# Fitting a minibinder to a CheW-like domain

An arginine sits on a strand of our target, a CheW-like domain-containing protein from Cardiobacterium, bringing positive charge to a site with nonpolar side chains and an acidic loop. Facing it are helices 2 and 4 of a 94-residue minibinder.

Target sequence: MNQINVMLVPTAQDYLILPAELIAHVFPYAPPLLIDSGSEYVIGGLLIQNDKIPLLDFFTNKPLAERKDEDRSHYRVILVNAVNPQGRYRQYAILAHGEPLIMNAGEEDIPALGKGSHRYITRYVNLAGHEDGKRIVLPNLMALEAELTMS

Starting binder: MKELIKRLLDQRKKIKELVKNGEEDEVIKKAIAELGELIDEAWDEIDEEIAKEVLEDMEELAKKFKKIGKDQFIKLAEVILKLRILISQFKKNQ

Predicted structure:
């Protein structure tokens, strides 16, 4: 099979591209639990089957408290299975700023463009037929998961 | 052959041997994660032929793990996506 199922997750600035196999579930947005502190992009916690896991809002430095008037009815919460066996969490969540897209991509559809400028970005990529002005990011999930904390 | 490519190909062989020998799930998952890191480090040095060879092996393993209900196929999915992106960039440059 020459195709792979991917999910494009819209964030504050860019899309994330993830293998669909990593996605455990997609939930409607609900406000996260408050936390005292977290690693970069963590905006709060979620209770999943009595486990408190982090929710990340990629590529924004604005806390939710500063965005209280924002309409979030179109946001989604993407539950992801971790890939780093040394990470603190087996699952964590990513805030989608809109409807995520599941696509089948062939080997010619997702060429790499260049290195990311952030340690959580492996590469920027292009996806044929998806040209809406936002960049697509292949995240460095190993690095992200190694640093992921919440208290 | 460059140092990073040698390490990458050795890691591919190690994963195949761990699976063949029936090693514990967590040992195999750690080896898969290490391959993912090696691909990141060697990204600019991996040629199309190497990427395709590694991809073929990892897709075969992912199918086997998925069939028997073991979640190593999830860990392999990230490696597989990286390799397909690498291969795609060679097609774009033609």
């Amino acid at each position: 099979m020459n195709q792979i199922n991917v999910m494009l997750v819209p964030t504050a600035q860019d899309y994330l591209i993830l293998p669909a196999e990593l996605i455990a579930h997609v939930f409607p947005y609900a406000p996260p639990l408050l936390i005292d502190s977290g690693s970069e992009y963590v905006i709060g916690g979620l209770l999943i089957q009595n486990d408190k896991i982090p929710l990340l809002d990629f590529f924004t430095n604005k806390p939710l408290a500063e965005r209280k008037d924002e309409d979030r009815s179109h946001y989604r919460v993407i539950l992801v299975n971790a890939v780093n066996p040394q990470g603190r969490y087996r699952q964590y969540a990513i805030l989608a700023h809109g409807e995520p897209l599941i696509m089948n991509a062939g080997e010619e559809d997702i060429p790499a463009l260049g290195k990311g400028s952030h340690r959580y970005i492996t590469r920027y990529v292009n996806l044929a037929g998806h040209e809406d002005g936002k960049r697509i990011v292949l995240p460095n999930l190993m690095a992200l998961e190694a640093e992921l904390t919440m208290s | 052959m460059k140092e990073l490519i040698k390490r990458l190909l050795d890691q591919r062989k190690k994963i195949k041997e761990l699976v063949k020998n029936g090693e514990e799930d967590e040992v195999i998952k750690k080896a898969i994660a290490e391959l993912g890191e090696l691909i990141d480090e060697a990204w600019d040095e991996i040629d199309e032929e190497i990427a395709k060879e590694v991809l073929e092996d990892m897709e075969e393993l992912a199918k086997k793990f998925k069939k028997i209900g073991k979640d190593q196929f999830i860990k392999l999915a990230e490696v597989i996506l990286k390799l397909r992106i690498l291969i795609s960039q060679f097609k774009k440059n033609q």

All structures and binding effects here are computed, not measured. Each candidate is compared with the running best, initially the starting binder.

## 1. I85M/S88L

On binder helix 4, Ile85 rests against target Ile110, Ala112, Val125 and Leu138, while Ser88 hydrogen-bonds to the target's Glu107 backbone. Would you call I85M/S88L beneficial, detrimental or neutral?

Strongly detrimental, by prediction. No reliable bound arrangement emerges. Crowding is plausible, but either change could be responsible.

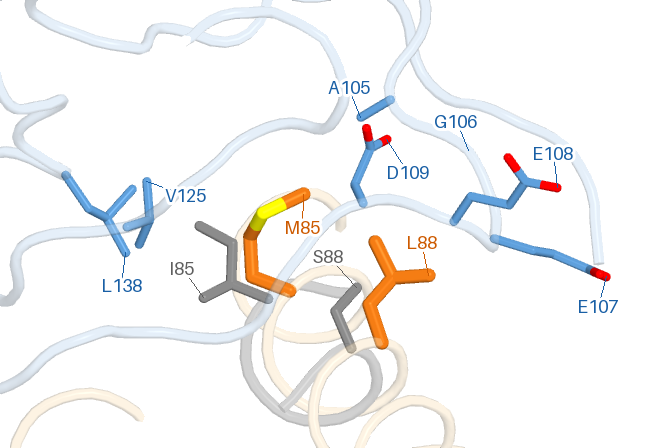
I85M/S88L, with old side chains gray, new ones orange, and target residues including Glu107, Val125 and Leu138 blue. Here and below, any dashes link polar atoms that lie close in one sampled model; the description keeps to bonds found in a majority of the models.

## 2. S88Y/K91Y

Binder Ser88 also touches target Ile110 and Pro111, and binder Lys91 meets Glu108 in the same loop. Is S88Y/K91Y deleterious to binding?

Yes, severely so in the model. The binder finds no convincing placement, perhaps because the loop cannot accommodate the added rings.

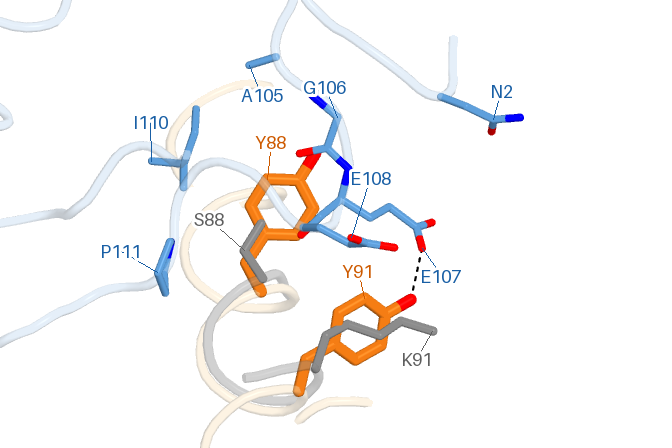
S88Y/K91Y beside target Glu107, Glu108, Ile110 and Pro111.

## 3. F73L/A77I

Earlier in helix 4, Phe73 leans on target Glu21, and Ala77 on target Pro19 and Glu21. Does F73L/A77I favour binding or disfavour it?

It is predicted to disfavour it heavily. Ile77 keeps its neighbours, but Leu73 has no stable contact and binder Leu81 loses target Leu18 and Leu138, suggesting a shifted helix.

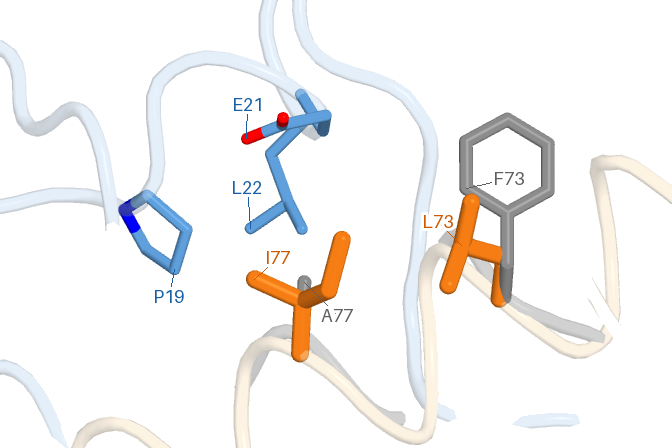
F73L/A77I beside target Pro19, Glu21 and Leu22.

## 4. R84E/S88V

Arg84, on helix 4, touches target Ile4 and hydrogen-bonds to the Asn2 backbone, as binder Ser88 does to target Glu107. Is binding impaired by R84E/S88V?

Yes, predicted binding is greatly impaired. There is no dependable complex to inspect, though neither new side chain would normally donate a hydrogen bond.

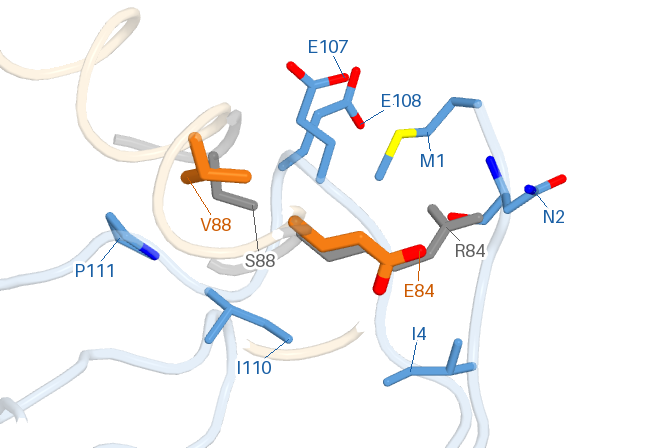
R84E/S88V beside target Asn2, Ile4, Glu107 and Ile110.

## 5. S88G

Now remove just the Ser88 side chain, which lies against target Glu107, Ile110 and Pro111. Which word fits S88G: beneficial, detrimental or neutral?

Neutral, as computed, so serine stays. Glycine only grazes the loop, which suggests that the serine's hydrogen bond is dispensable and smallness may matter more.

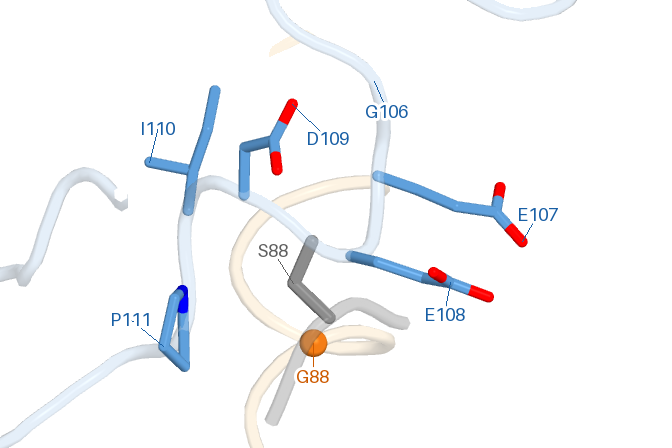
S88G beside the target loop from Gly106 to Pro111.

## 6. D44Q

On binder helix 2, Asp44 forms a salt bridge with our opening arginine, target Arg123. Is D44Q deleterious?

Yes, the predicted loss is large. Glutamine scarcely reaches Arg123, and binder Lys91 loses target Glu108. Polarity without charge appears to be a poor substitute.

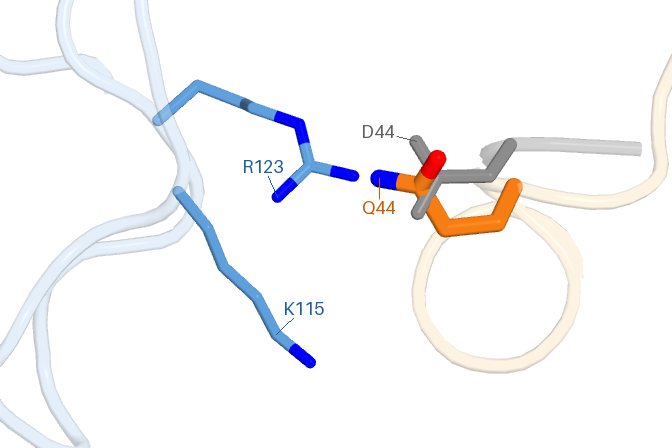
D44Q beside target Lys115 and Arg123.

## 7. D40Y/I85F

Asp40, on helix 2, just brushes target Thr122 and Asn140; binder Ile85 nestles among target Ile110, Ala112, Val125 and Leu138. Does D40Y/I85F favour binding or disfavour it?

It sharply disfavours modelled binding, leaving no credible complex. Phenylalanine may overfill the isoleucine's space, although the tyrosine cannot be excused.

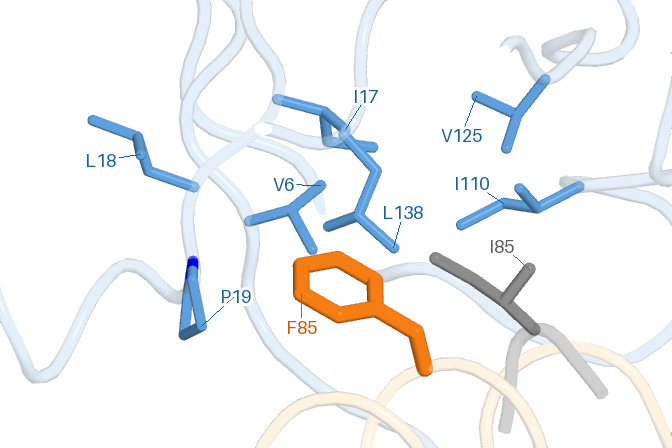
I85F among target residues including Ile110, Val125 and Leu138.

## 8. D44E

Return to binder Asp44, paired with target Arg123, and lengthen it by one carbon. Is binding impaired by D44E?

No, it is predicted to be preserved, though the change is not kept. The salt bridge survives, supporting the idea that charge matters more here than exact length.

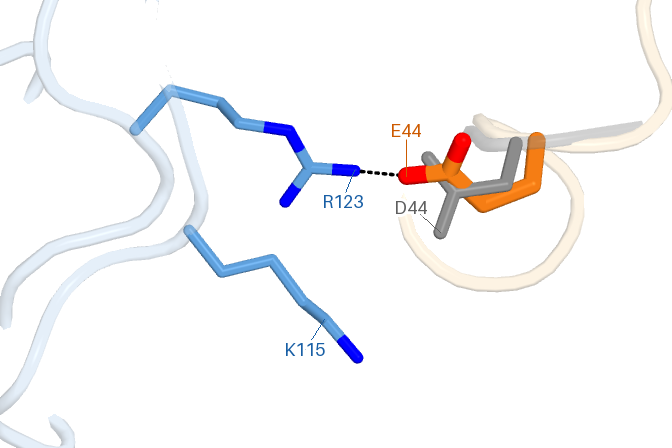
D44E beside target Lys115 and Arg123.

## 9. W43D/D44W

Next to the Asp44 salt bridge, binder Trp43 lies against target Thr122, Arg123 and Leu138. Is W43D/D44W, which swaps these neighbours, beneficial, detrimental or neutral?

Highly detrimental in the prediction. Asp43 bridges to target Lys115 and Arg123, and Trp44 touches target Ala112. Salt bridges apparently cannot compensate for losing the original arrangement of ring and acid.

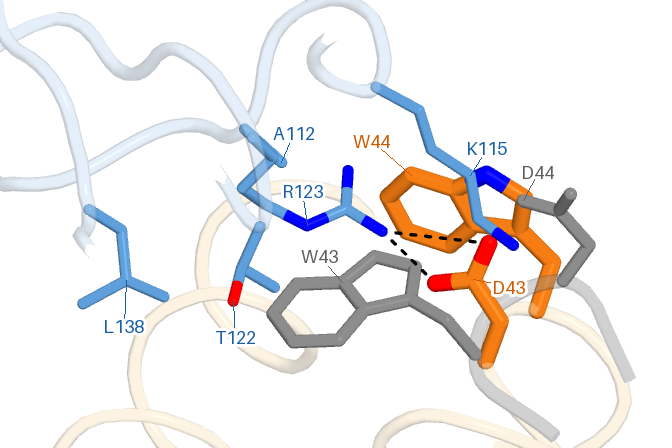
W43D/D44W beside target Ala112, Lys115, Arg123 and Leu138.

## 10. D44Y

Suppose tyrosine replaces binder Asp44, the partner of target Arg123. Is D44Y deleterious?

Yes, computed binding falls steeply. Tyrosine does touch the arginine, but the salt bridge is gone, again pointing to a need for negative charge.

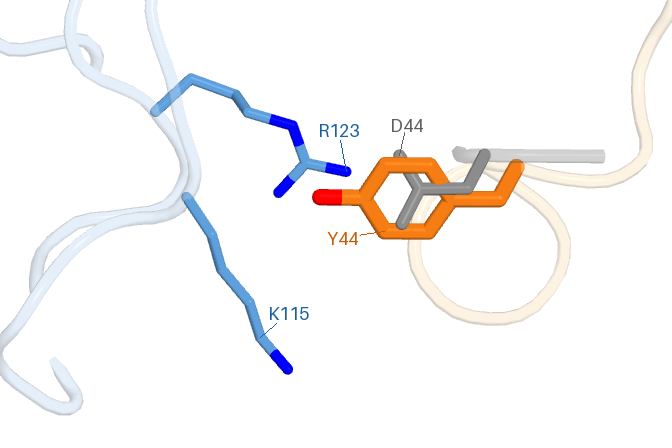
D44Y beside target Lys115 and Arg123.

## 11. W43F/E78R

Binder Trp43 contacts target Thr122, Arg123 and Leu138, while Glu78, on helix 4, meets target Val83 and Leu141. Does W43F/E78R favour binding or disfavour it?

It strongly disfavours predicted binding. Phe43 touches target Ala112 and Arg123, Arg78 retains only Val83, and binder Ala33 loses target Pro85 and Met142. Packing seems to loosen, through either change or both.

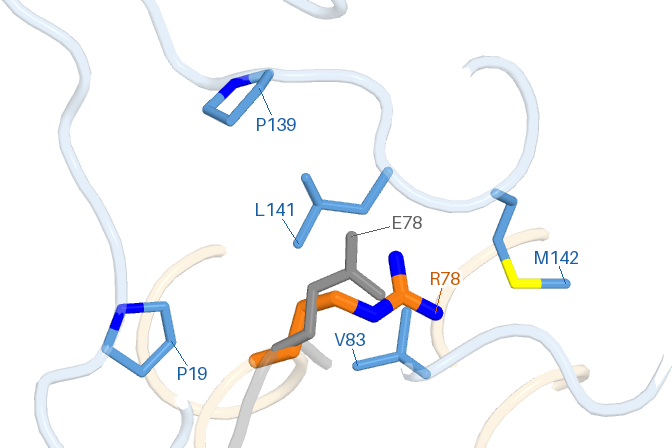
E78R beside target Val83, Leu141 and Met142.

## 12. E78V

Take binder Glu78 alone, still against target Val83 and Leu141. Is binding impaired by E78V?

Not at all; predicted binding is greatly enhanced, and this becomes the running best. Valine only skims target Pro19, Leu22, Val83 and Leu141, so the benefit may come from removing a charge from nonpolar surroundings. Elsewhere, target Glu107 gains a salt bridge with binder Lys52 and contact with binder Lys91.

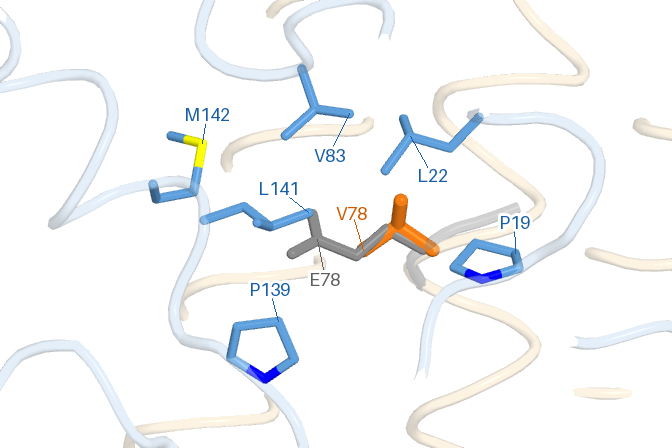
E78V beside target Pro19, Leu22, Val83 and Leu141.

## 13. W43F

With E78V carried forward, binder Trp43 rests on target Arg123 and Leu138. Is W43F by itself beneficial, detrimental or neutral?

Detrimental, the model says. Phenylalanine keeps Arg123 but trades Leu138 for target Ala112, and the binder's Lys52 salt bridge disappears. The smaller ring probably covers this surface less well.

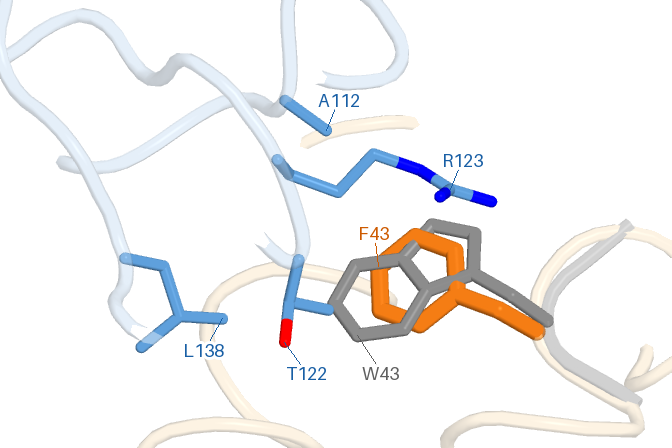
W43F beside target Ala112, Arg123 and Leu138.

## 14. I85K/S88W

Binder Ile85 occupies the patch around target Val125 and Leu138, and Ser88 adjoins the target's Glu107 loop. Is I85K/S88W deleterious?

Yes, the expected damage is severe, with no trustworthy placement. Burying a charge and wedging in a large ring are both plausible causes.

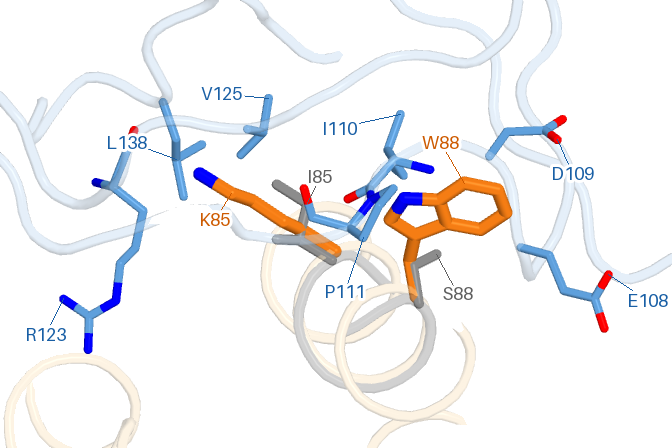
I85K/S88W laid onto the earlier design's pose, beside target Ile110, Pro111, Val125 and Leu138.

## 15. A77N/Q89T

On helix 4, Ala77 touches target Pro19 and Glu21, and Gln89 touches target Ala112. Does A77N/Q89T favour binding or disfavour it?

It favours predicted binding, and both changes join E78V in the running best. Asn77 keeps the same neighbours, Thr89 hydrogen-bonds to the Ala112 backbone, and binder Ser88 adds a bond to the target's Asp109 backbone. These bonds may outweigh losses elsewhere, including the Lys52 salt bridge, but neither change can be credited alone.

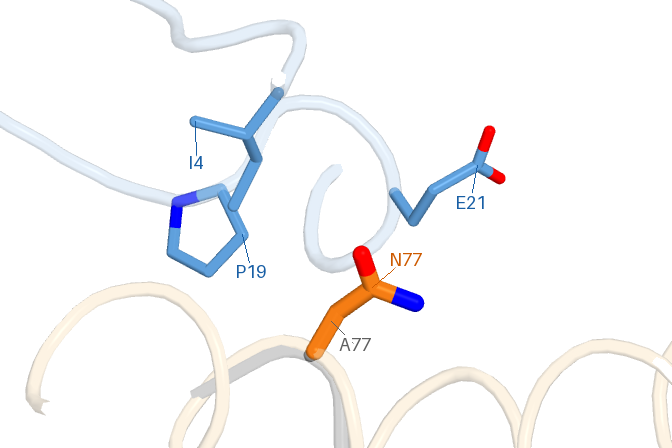
A77N beside target Ile4, Pro19 and Glu21.

## 16. L18M

The binder's own Leu18, on helix 1, makes no lasting contact with the target. Is binding impaired by L18M?

No, modelled binding is preserved, and the running best stands. Methionine also stays clear of the target, which probably explains the indifference.

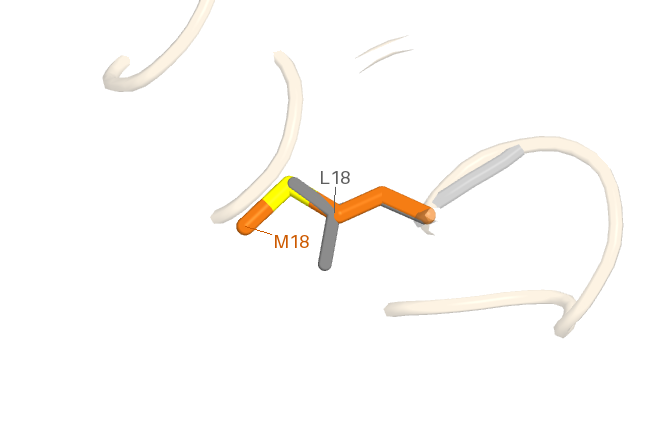
L18M, with no target residue near enough to draw.

## 17. E37W/L81F

Glu37, on helix 2, touches target Met142; Leu81, on helix 4, sits among target Ile4, Leu18, Pro19 and Leu138. Would you call E37W/L81F beneficial, detrimental or neutral?

Very detrimental, as computed. Phe81 additionally reaches target Val6 and Ile17, but Trp37 hardly meets Met142, and binder Asn77 and Ser88 each lose a contact. Added bulk at either position may unseat the binder.

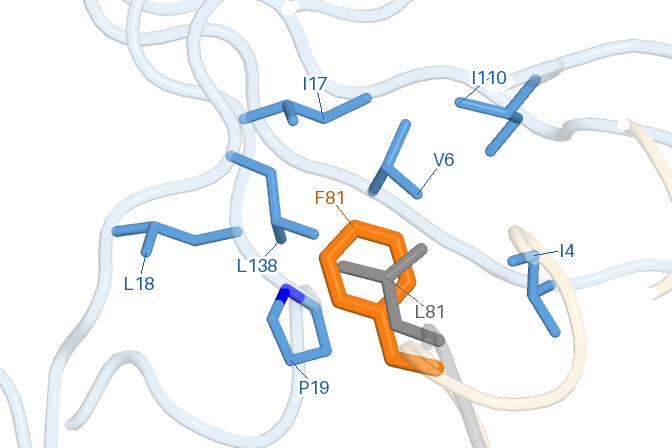
L81F among target Ile4, Val6, Ile17, Leu18, Pro19 and Leu138.

## 18. E59L/L81M

Glu59, on binder helix 3, hydrogen-bonds to target Asn2, while Leu81 fills that same nonpolar patch. Is E59L/L81M deleterious?

Yes, predicted binding weakens. Leu59 lets go of Asn2, and Met81 gains target Ile17 but loses Leu138. Either loss could account for the decline.

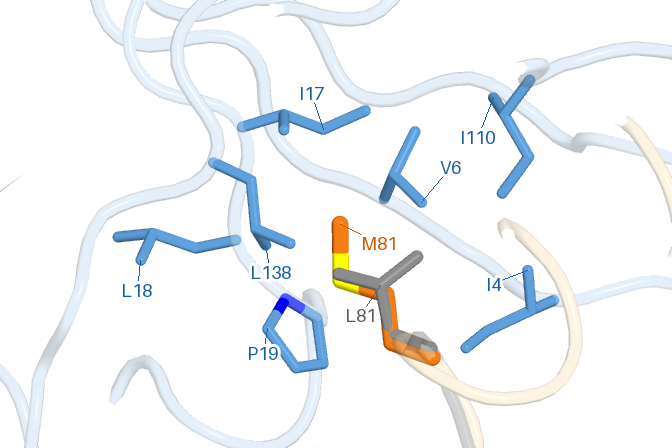
L81M among target Ile4, Ile17, Leu18, Pro19 and Leu138.

## What does this target want?

The overall best is candidate 15, carrying A77N/E78V/Q89T and predicted to bind far better than the start.

Final binder: MKELIKRLLDQRKKIKELVKNGEEDEVIKKAIAELGELIDEAWDEIDEEIAKEVLEDMEELAKKFKKIGKDQFIKLNVVILKLRILISTFKKNQ

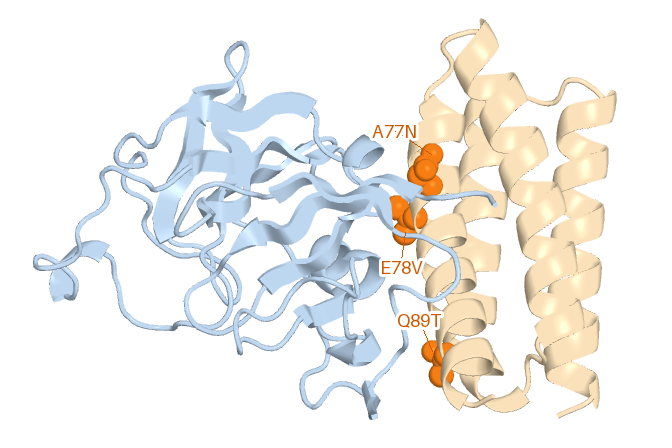
The final complex, with the target pale blue, the binder pale orange and the A77N/E78V/Q89T side chains as orange spheres.

The predictions favour an aliphatic centre on binder helix 4, with Leu81 and Ile85 covering the target surface around Ile4, Pro19, Val125 and Leu138. Position 78 does better with compact, nonpolar valine than with glutamate. Position 88 accepts serine or glycine, and Asn77 and Thr89 help as a pair. Binder Lys75, Arg84, Ser88 and Thr89 supply hydrogen bonds to the target backbone. On helix 2, the predictions favour tryptophan at 43 and an acid at 44, both facing target Arg123.

They argue against removing that acid or shrinking that ring. They also discourage enlarging position 88 or replacing Leu81 or Ile85, though less certainly, since those changes always arrive with a partner.